A binder for this site on a response regulator receiver protein faces a mixed chemical problem. Greasy methionines lie on a helix between acidic residues at one end and arginines at the other, and covering them means also accommodating charges that prefer water. All structures and binding outcomes here are computed predictions, not experimental measurements.

Target sequence: MAKILLVEDNEMNRDMLSRRLMRRGYEVSIAIDGESGLALVGTEKPDLILMDMSLPILDGWEVTRRLKANPLTQRIPVIALTAHAMSSDRDKAMEAGCDDYDTKPVELPRLLEKIEALLTMSASPSGEV

Starting minibinder: QSIYDLAKEYYEKIPKTRKGKIVWAKSFLRDLKELRKKGEVDEELFKDYKHVGQKFLNKLENQ

This is the structural model for those sequences.
Amino acid sequence: MAKILLVEDNEMNRDMLSRRLMRRGYEVSIAIDGESGLALVGTEKPDLILMDMSLPILDGWEVTRRLKANPLTQRIPVIALTAHAMSSDRDKAMEAGCDDYDTKPVELPRLLEKIEALLTMSASPSGEV
Amino acid sequence: QSIYDLAKEYYEKIPKTRKGKIVWAKSFLRDLKELRKKGEVDEELFKDYKHVGQKFLNKLENQ
């Protein structure tokens, strides 16, 4: 059972996405801001992170950069969730080191495909070479 | 018009005040129900958005 950390400050977005992911058999941990997200990565040790980029104070781009700069967490896949499908947000996600990107509101079938693809790559780290 | 399109419009403009959020939530739930009445919708997705929206509204009105 894969562990997903969802970092999202919007209660309705958190509730909507976590409910749908749990229904699909994922274990979901929730962080409501960037600082708690960073702390929870260490304690929950998720297999994948869903990162809302529009977080207050410490935004998702900066959280992702810190995760990817830390050897202990840099291998955990990060999917950026953005409010807008603008090319600048996609570029920012890639520059921050995100492993993939999707838009809110989440179209679950598409997101699940991305989650499973990244979980498969993480389960076989030498397979990417 | 899909539920995803409706949610996109609404979630971009969530008010910051409690009163604004109540008006927003009532409007979203109303439009969601109207969209379902007009035709084919993903029933699981409709139920999820309705549940989450109603829960949010209830929390705000009971504060």
């Amino acid at each position: 059972m894969a562990k997903i950390l969802l970092v999202e400050d919007n209660e309705m977005n958190r509730d909507m996405l976590s409910r749908r992911l749990m229904r699909r058999g994922y274990e979901v941990s929730i962080a409501i801001d960037g600082e708690s997200g960073l702390a929870l990565v260490g304690t929950e040790k998720p297999d994948l992170i869903l990162m809302d980029m529009s977080l207050p104070i410490l935004d998702g781009w900066e959280v992702t950069r810190r995760l990817k700069a830390n050897p202990l967490t840099q291998r955990i896949p990060v999917i950026a969730l953005t409010a807008h499908a603008m090319s600048s947000d996609r570029d920012k996600a890639m520059e921050a080191g995100c492993d993939d990107y999707d838009t809110k509101p989440v179209e679950l079938p598409r997101l699940l495909e991305k989650i499973e693809a990244l979980l498969t790559m993480s389960a076989s780290p030498s397979g990417e070479v | 018009q899909s539920i995803y399109d409706l949610a996109k419009e609404y979630y971009e403009k969530i008010p910051k005040t409690r009163k604004g959020k109540i008006v927003w939530a009532k409007s979203f739930l109303r439009d969601l129900k109207e969209l379902r009445k007009k035709g084919e919708v993903d029933e699981e997705l409709f139920k999820d958005y309705k549940h989450v929206g109603q829960k949010f509204l209830n929390k705000l009105e009971n504060q």

The binder's third helix runs along the target from Glu11 to Arg23, while its first helix reaches the target loop containing Pro105. Each design is built on and compared with the reference, meaning the best design so far.

## Design 1: Y49F/H51E/V52L

Carrying Y49F/H51E/V52L, the binder is predicted to bind less well than the reference. In its third helix, Tyr49 and Val52 originally cover target Met16, and His51 hydrogen-bonds to target Arg19. The variant cannot be placed reliably, so the lost hydroxyl, new charge and larger side chain all remain suspects.

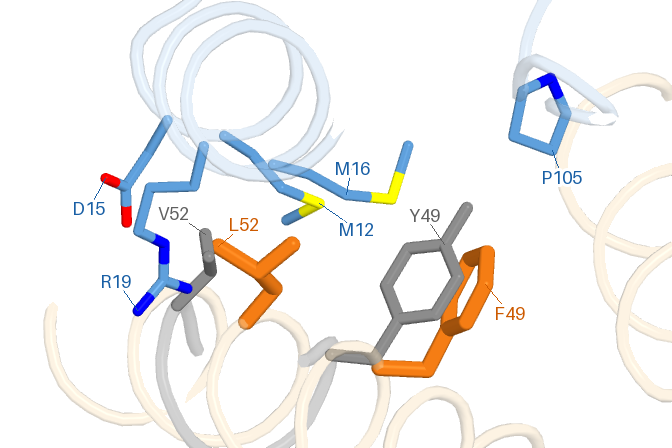
V52L and Y49F near target Met12, Met16 and Pro105, with old side chains gray, new ones orange and target residues blue. Only one of the repeated predictions is pictured each time, with dashes for its possible hydrogen bonds; the text follows the consensus of the predictions, so the two can differ.

## Design 2: L45D

After L45D, the binder is expected to hold the target more loosely than the reference does. Leu45, in helix 3, only grazes target Met16 and Arg20, yet aspartate leaves no dependable binding arrangement. A charge beside methionine, or a weakened helix, may outweigh any attraction to arginine.

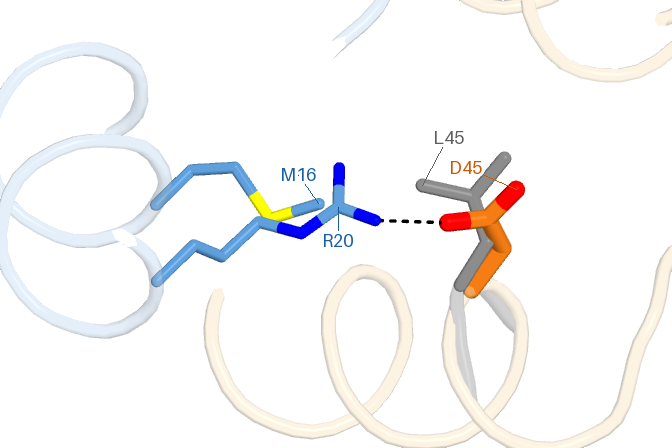
L45D beside target Met16 and Arg20.

## Design 3: Y4E/Y49K

When Y4E/Y49K enters the reference, predicted binding declines. Binder Tyr4, in helix 1, rests against target Glu107, and binder Tyr49 against target Met16. With both rings replaced, placement becomes uncertain. Glutamate may repel Glu107, and lysine probably covers methionine poorly.

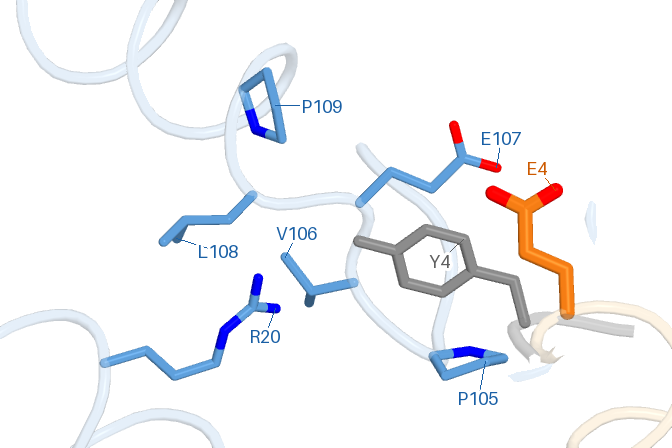
Y4E laid onto the reference pose, near target Pro105 and Glu107.

## Design 4: Y4L/E12I/K55E

The predicted binding outlook for Y4L/E12I/K55E is negative. The binder gives up the Tyr4 ring, changes Glu12 in helix 1, which brushes target Ala83 and His84, and reverses the charge of Lys55, the partner of target Asp15. No convincing complex emerges. Repulsion from Asp15 is plausible but is not tested alone.

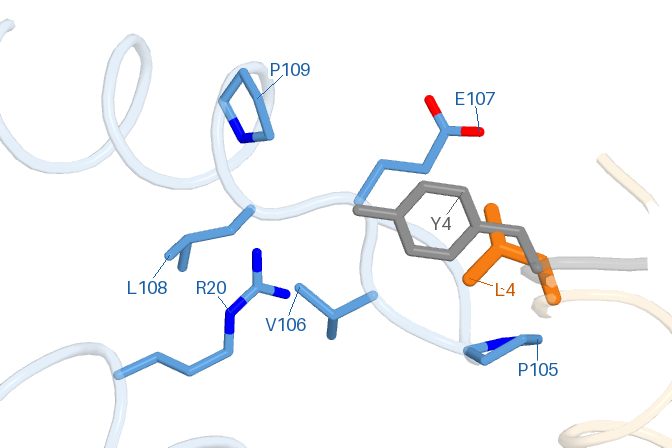
Y4L near target Pro105, Val106 and Glu107.

## Design 5: D48Q

For D48Q, the computed call is worse. Asp48, in binder helix 3, lies against target Met16 and forms salt bridges with Arg20 and Arg23. Glutamine can hydrogen-bond but is neutral, and the variant has no reliable pose, suggesting that these arginines need a countercharge.

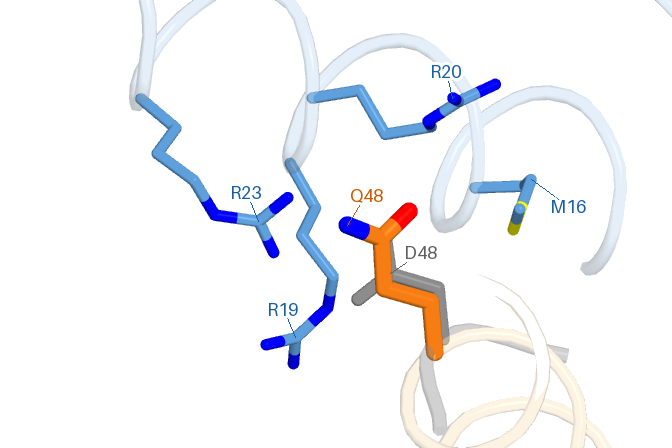
D48Q overlaid on the reference pose, with target Met16, Arg19, Arg20 and Arg23.

## Design 6: E12A/F56Y

Relative to the reference, E12A/F56Y gives a roughly equivalent binder in the prediction. Binder Ala12 makes no lasting contact, while Tyr56 in helix 3 covers target Met12 as phenylalanine does. Keeping the ring apparently preserves the packing. Neither mutation is carried forward.

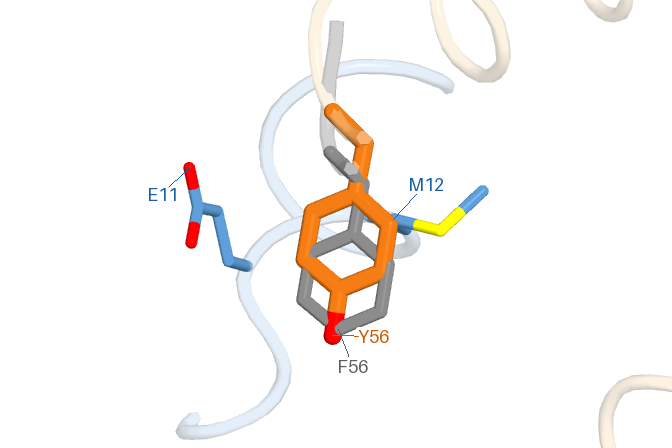
F56Y beside target Glu11 and Met12.

## Design 7: I14L

Carrying I14L, the binder is impaired in predicted binding. Its loop residue Ile14 only skims target Asn10, yet the leucine variant cannot be positioned with confidence. So light a contact does not explain the result.

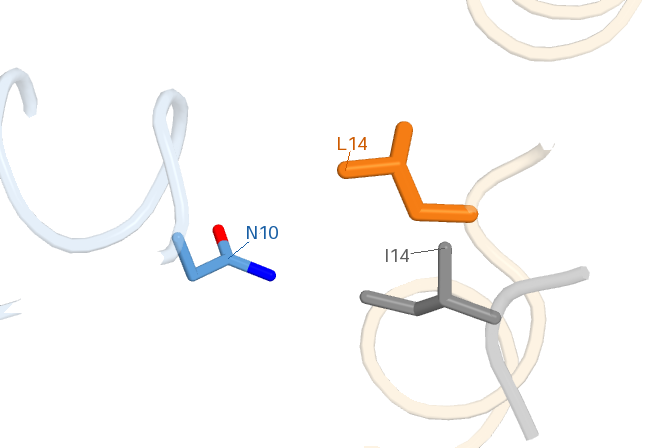
I14L near target Asn10.

## Design 8: E44L

After E44L, the modelled grip is looser than that of the reference. Glu44, early in binder helix 3, lies along target Arg23 and forms a salt bridge with it. Leucine offers neither charge nor hydrogen bonding, which may be why the docking becomes uncertain.

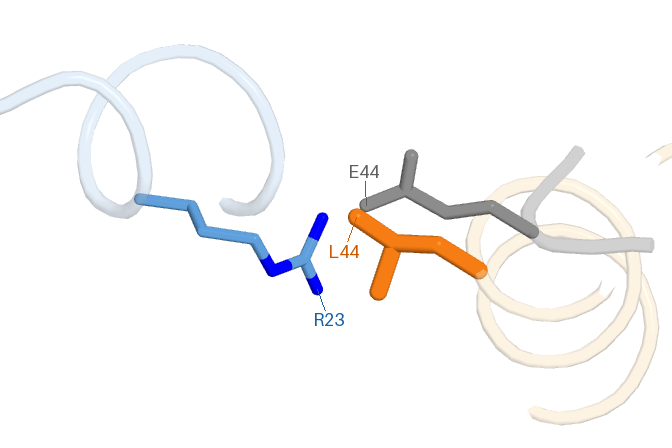
E44L beside target Arg23.

## Design 9: Y49H/K55N/F56W

When Y49H/K55N/F56W is introduced, computed binding declines. The original binder residues meet target Met16, Asp15 and Met12, respectively. The variant has no trustworthy pose, and a more polar ring at 49, a lost charge at 55 or extra bulk at 56 could each contribute.

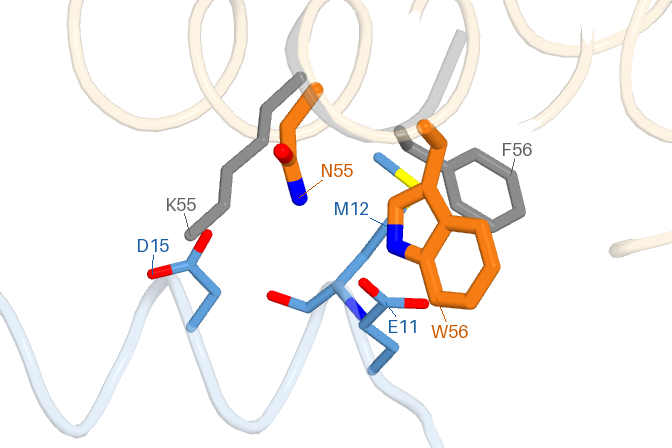
F56W and K55N laid onto the reference pose, near target Glu11, Met12 and Asp15.

## Design 10: K37E/H51D/F56E

The modelled outlook for K37E/H51D/F56E is unfavorable. Binder Lys37, in helix 2, has no regular partner, whereas His51 meets target Arg19 and Phe56 covers target Met12. No clear binding mode remains. An acid in place of the ring over methionine is a likely, though unisolated, cause.

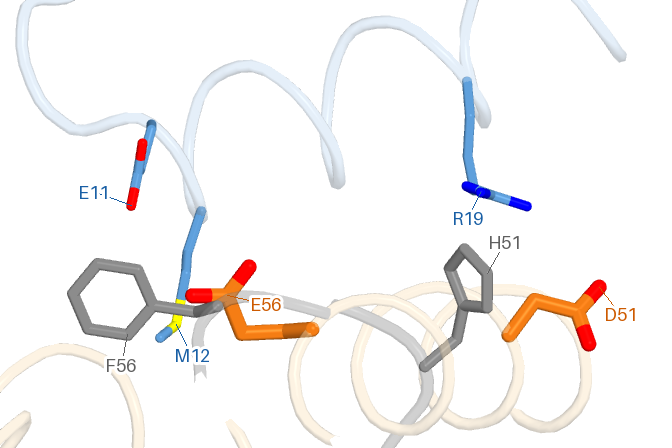
F56E and H51D with target Glu11, Met12 and Arg19.

## Design 11: V52W

For V52W, the prediction is weaker binding. Binder Val52 nestles among target Met12, Asp15 and Met16 at the center of the interface. Tryptophan leaves the complex unresolved, probably because its ring is too large for this space.

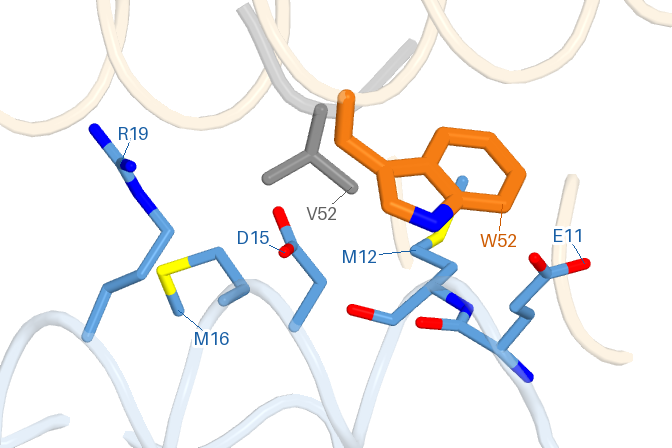
V52W among target Met12, Asp15 and Met16.

## Design 12: D42E

Relative to the reference, still the starting sequence, D42E makes a better predicted binder. Neither acid at this loop position touches the target consistently, but binder Phe56 gains packing against target Glu11. The effect seems indirect, perhaps an adjustment of helix 3. This design becomes the reference.

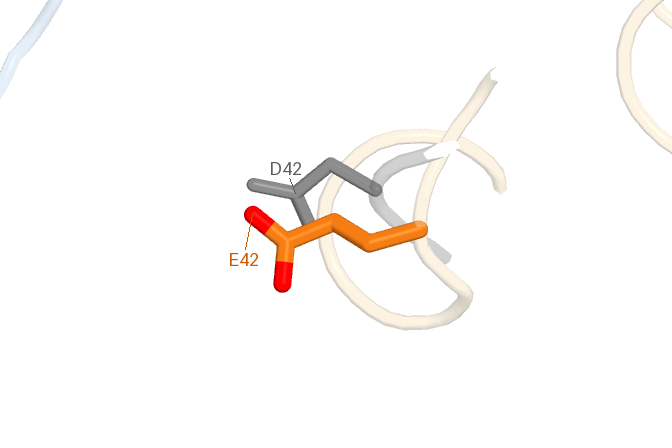
D42E, with no target residue near enough to draw.

## Design 13: Y11W/E12G/E44Q

Carrying Y11W/E12G/E44Q, the binder is predicted to be greatly impaired. In the reference, Tyr11 in helix 1 contacts target Met12, Glu12 brushes target Ala83, and Glu44 pairs with target Arg23. The variant finds no dependable placement. Flexible glycine could destabilize helix 1, but this design alone cannot assign blame.

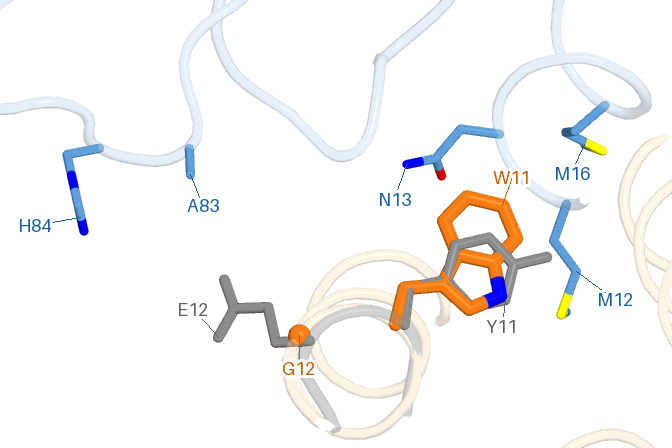
Y11W and E12G near target Met12, Asn13 and Ala83.

## Design 14: Y11W/E44Q/G53Q

After Y11W/E44Q/G53Q, the binder is expected to hold on far more tightly than the reference. Where Tyr11 reaches only target Met12, Trp11 spreads across Met12, Asn13 and Met16 and adds a backbone hydrogen bond with Asn10. Binder Gln53, in helix 3, presses against Met12, which glycine hardly reaches. Binder Gln44 loses the salt bridge but stays against target Arg23.

Fuller burial of the methionines plausibly drives the gain. Design 13 shares Y11W/E44Q, so the contrast points to harm from Gly12, help from Gln53, or both. All three mutations are kept.

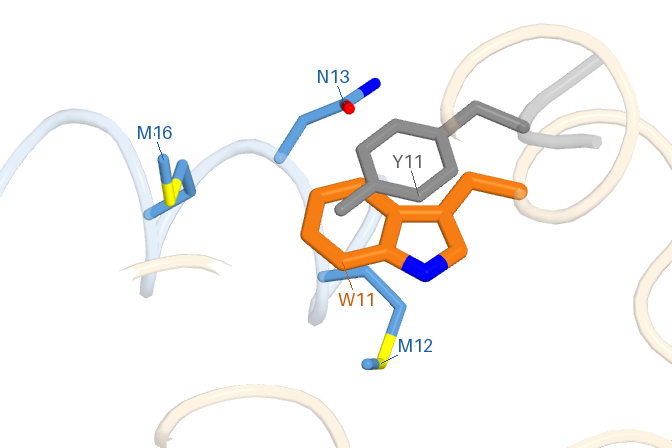
Y11W beside target Met12, Asn13 and Met16.

## Design 15: W11Y/H51D

When W11Y/H51D enters the new reference, predicted binding falls. Binder Tyr11 retreats to target Met12 alone, while Asp51 replaces histidine's hydrogen bond and packing on target Arg19 with a salt bridge. That ion pair apparently cannot repay the losses at the two positions.

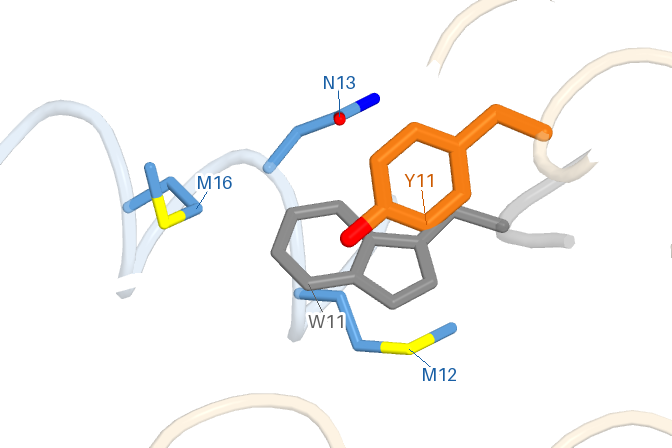
W11Y beside target Met12, Asn13 and Met16.

## Design 16: D48E

The computed outlook for D48E is negative. Glu48 keeps the salt bridges to target Arg20 and Arg23 and adds packing against both. However, binder Trp11 loses contact with target Asn13, and binder Gln44 with Arg23. The longer acid may nudge the rest of the interface out of position.

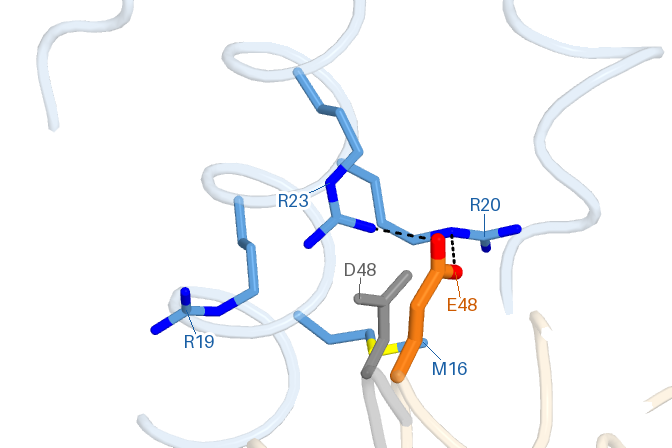
D48E among target Met16, Arg20 and Arg23.

## Design 17: F56M

For F56M, the computed call is far worse. Binder Phe56 lies against target Glu11 and Met12, and methionine yields no credible pose. Since tyrosine is tolerated in design 6, a flat, rigid ring of about this size may matter more than greasiness alone.

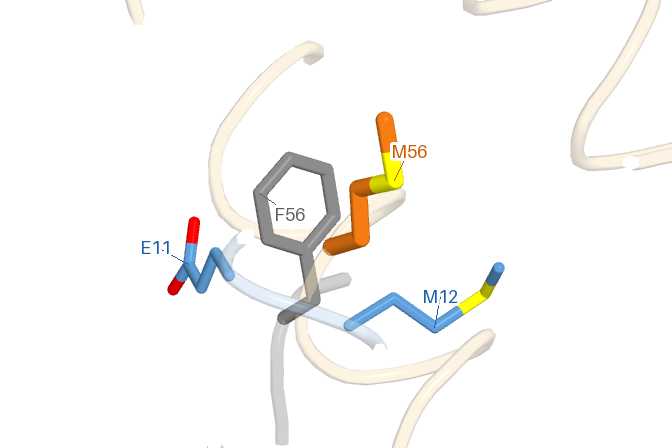
F56M beside target Glu11 and Met12.

## Design 18: Y4R/I14E/V52L

Relative to the reference, Y4R/I14E/V52L makes a much poorer predicted binder. Charges replace binder Tyr4, which rests on target Pro105 and Glu107, and Ile14, which skims target Asn10 and Met12. Leucine may also crowd the central position 52. The resulting placement is uncertain, and these effects cannot be separated.

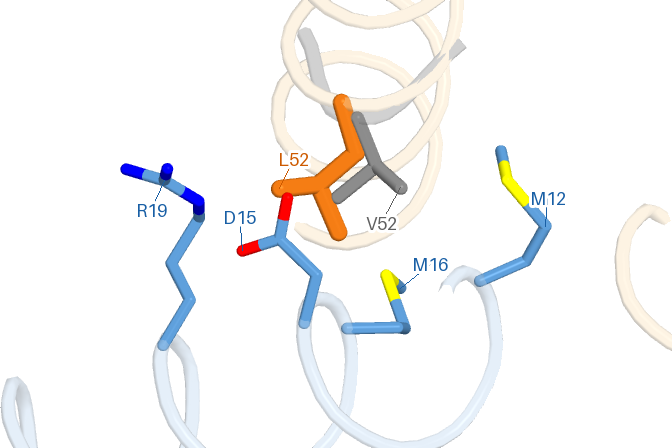
V52L overlaid on the reference pose, among target Met12, Asp15 and Met16.

## Design 19: D31E/K47D

Carrying D31E/K47D, the binder improves on the reference in predicted binding. Neither position 31 in helix 2 nor 47 in helix 3 makes sustained target contact before or after, so their contacts offer no explanation. A more negative binder surface might suit the target's arginines. Both mutations are kept.

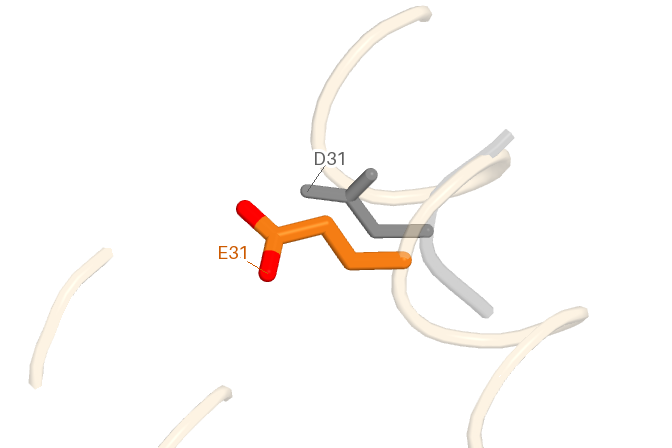
D31E, with no target residue close enough to show.

## What the target wants

Design 19 is the best overall. It carries Y11W/D31E/D42E/E44Q/K47D/G53Q, has a confidently modelled interface and is predicted to bind far better than the start.

Final sequence: QSIYDLAKEYWEKIPKTRKGKIVWAKSFLRELKELRKKGEVEEQLFDDYKHVQQKFLNKLENQ

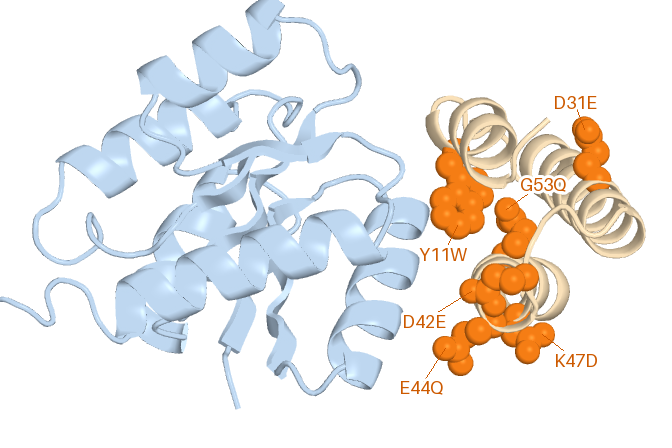
The final complex, with the target pale blue, the binder pale orange and side chains that differ from the start as orange spheres.

The predictions favor a closely fitted, largely aromatic cover over target Met12 and Met16. The binder supplies it with Trp11, Trp24, Tyr49, a compact Val52 and a phenylalanine-sized ring at 56. To one side, its Tyr4 and Lys8 rest on target Pro105, and Lys8 hydrogen-bonds to the backbone of target Ala83.

Around this core, they favor matched polar groups. The binder's short acid Asp48 pairs with target Arg19, Arg20 and Arg23, flanked by His51 and a polar residue at 44, while its Lys55 and Lys59 answer target Asp15 and Glu11. Acidic substitutions outside the contact surface can also help.

They disfavor neutralizing or lengthening Asp48, adding bulk at 52, removing the ring at 56, and placing leucine at 14 or 44 or aspartate at 45. Charges in place of the packing tyrosines and glycine at 12 also look risky, though that evidence comes only from combined mutations.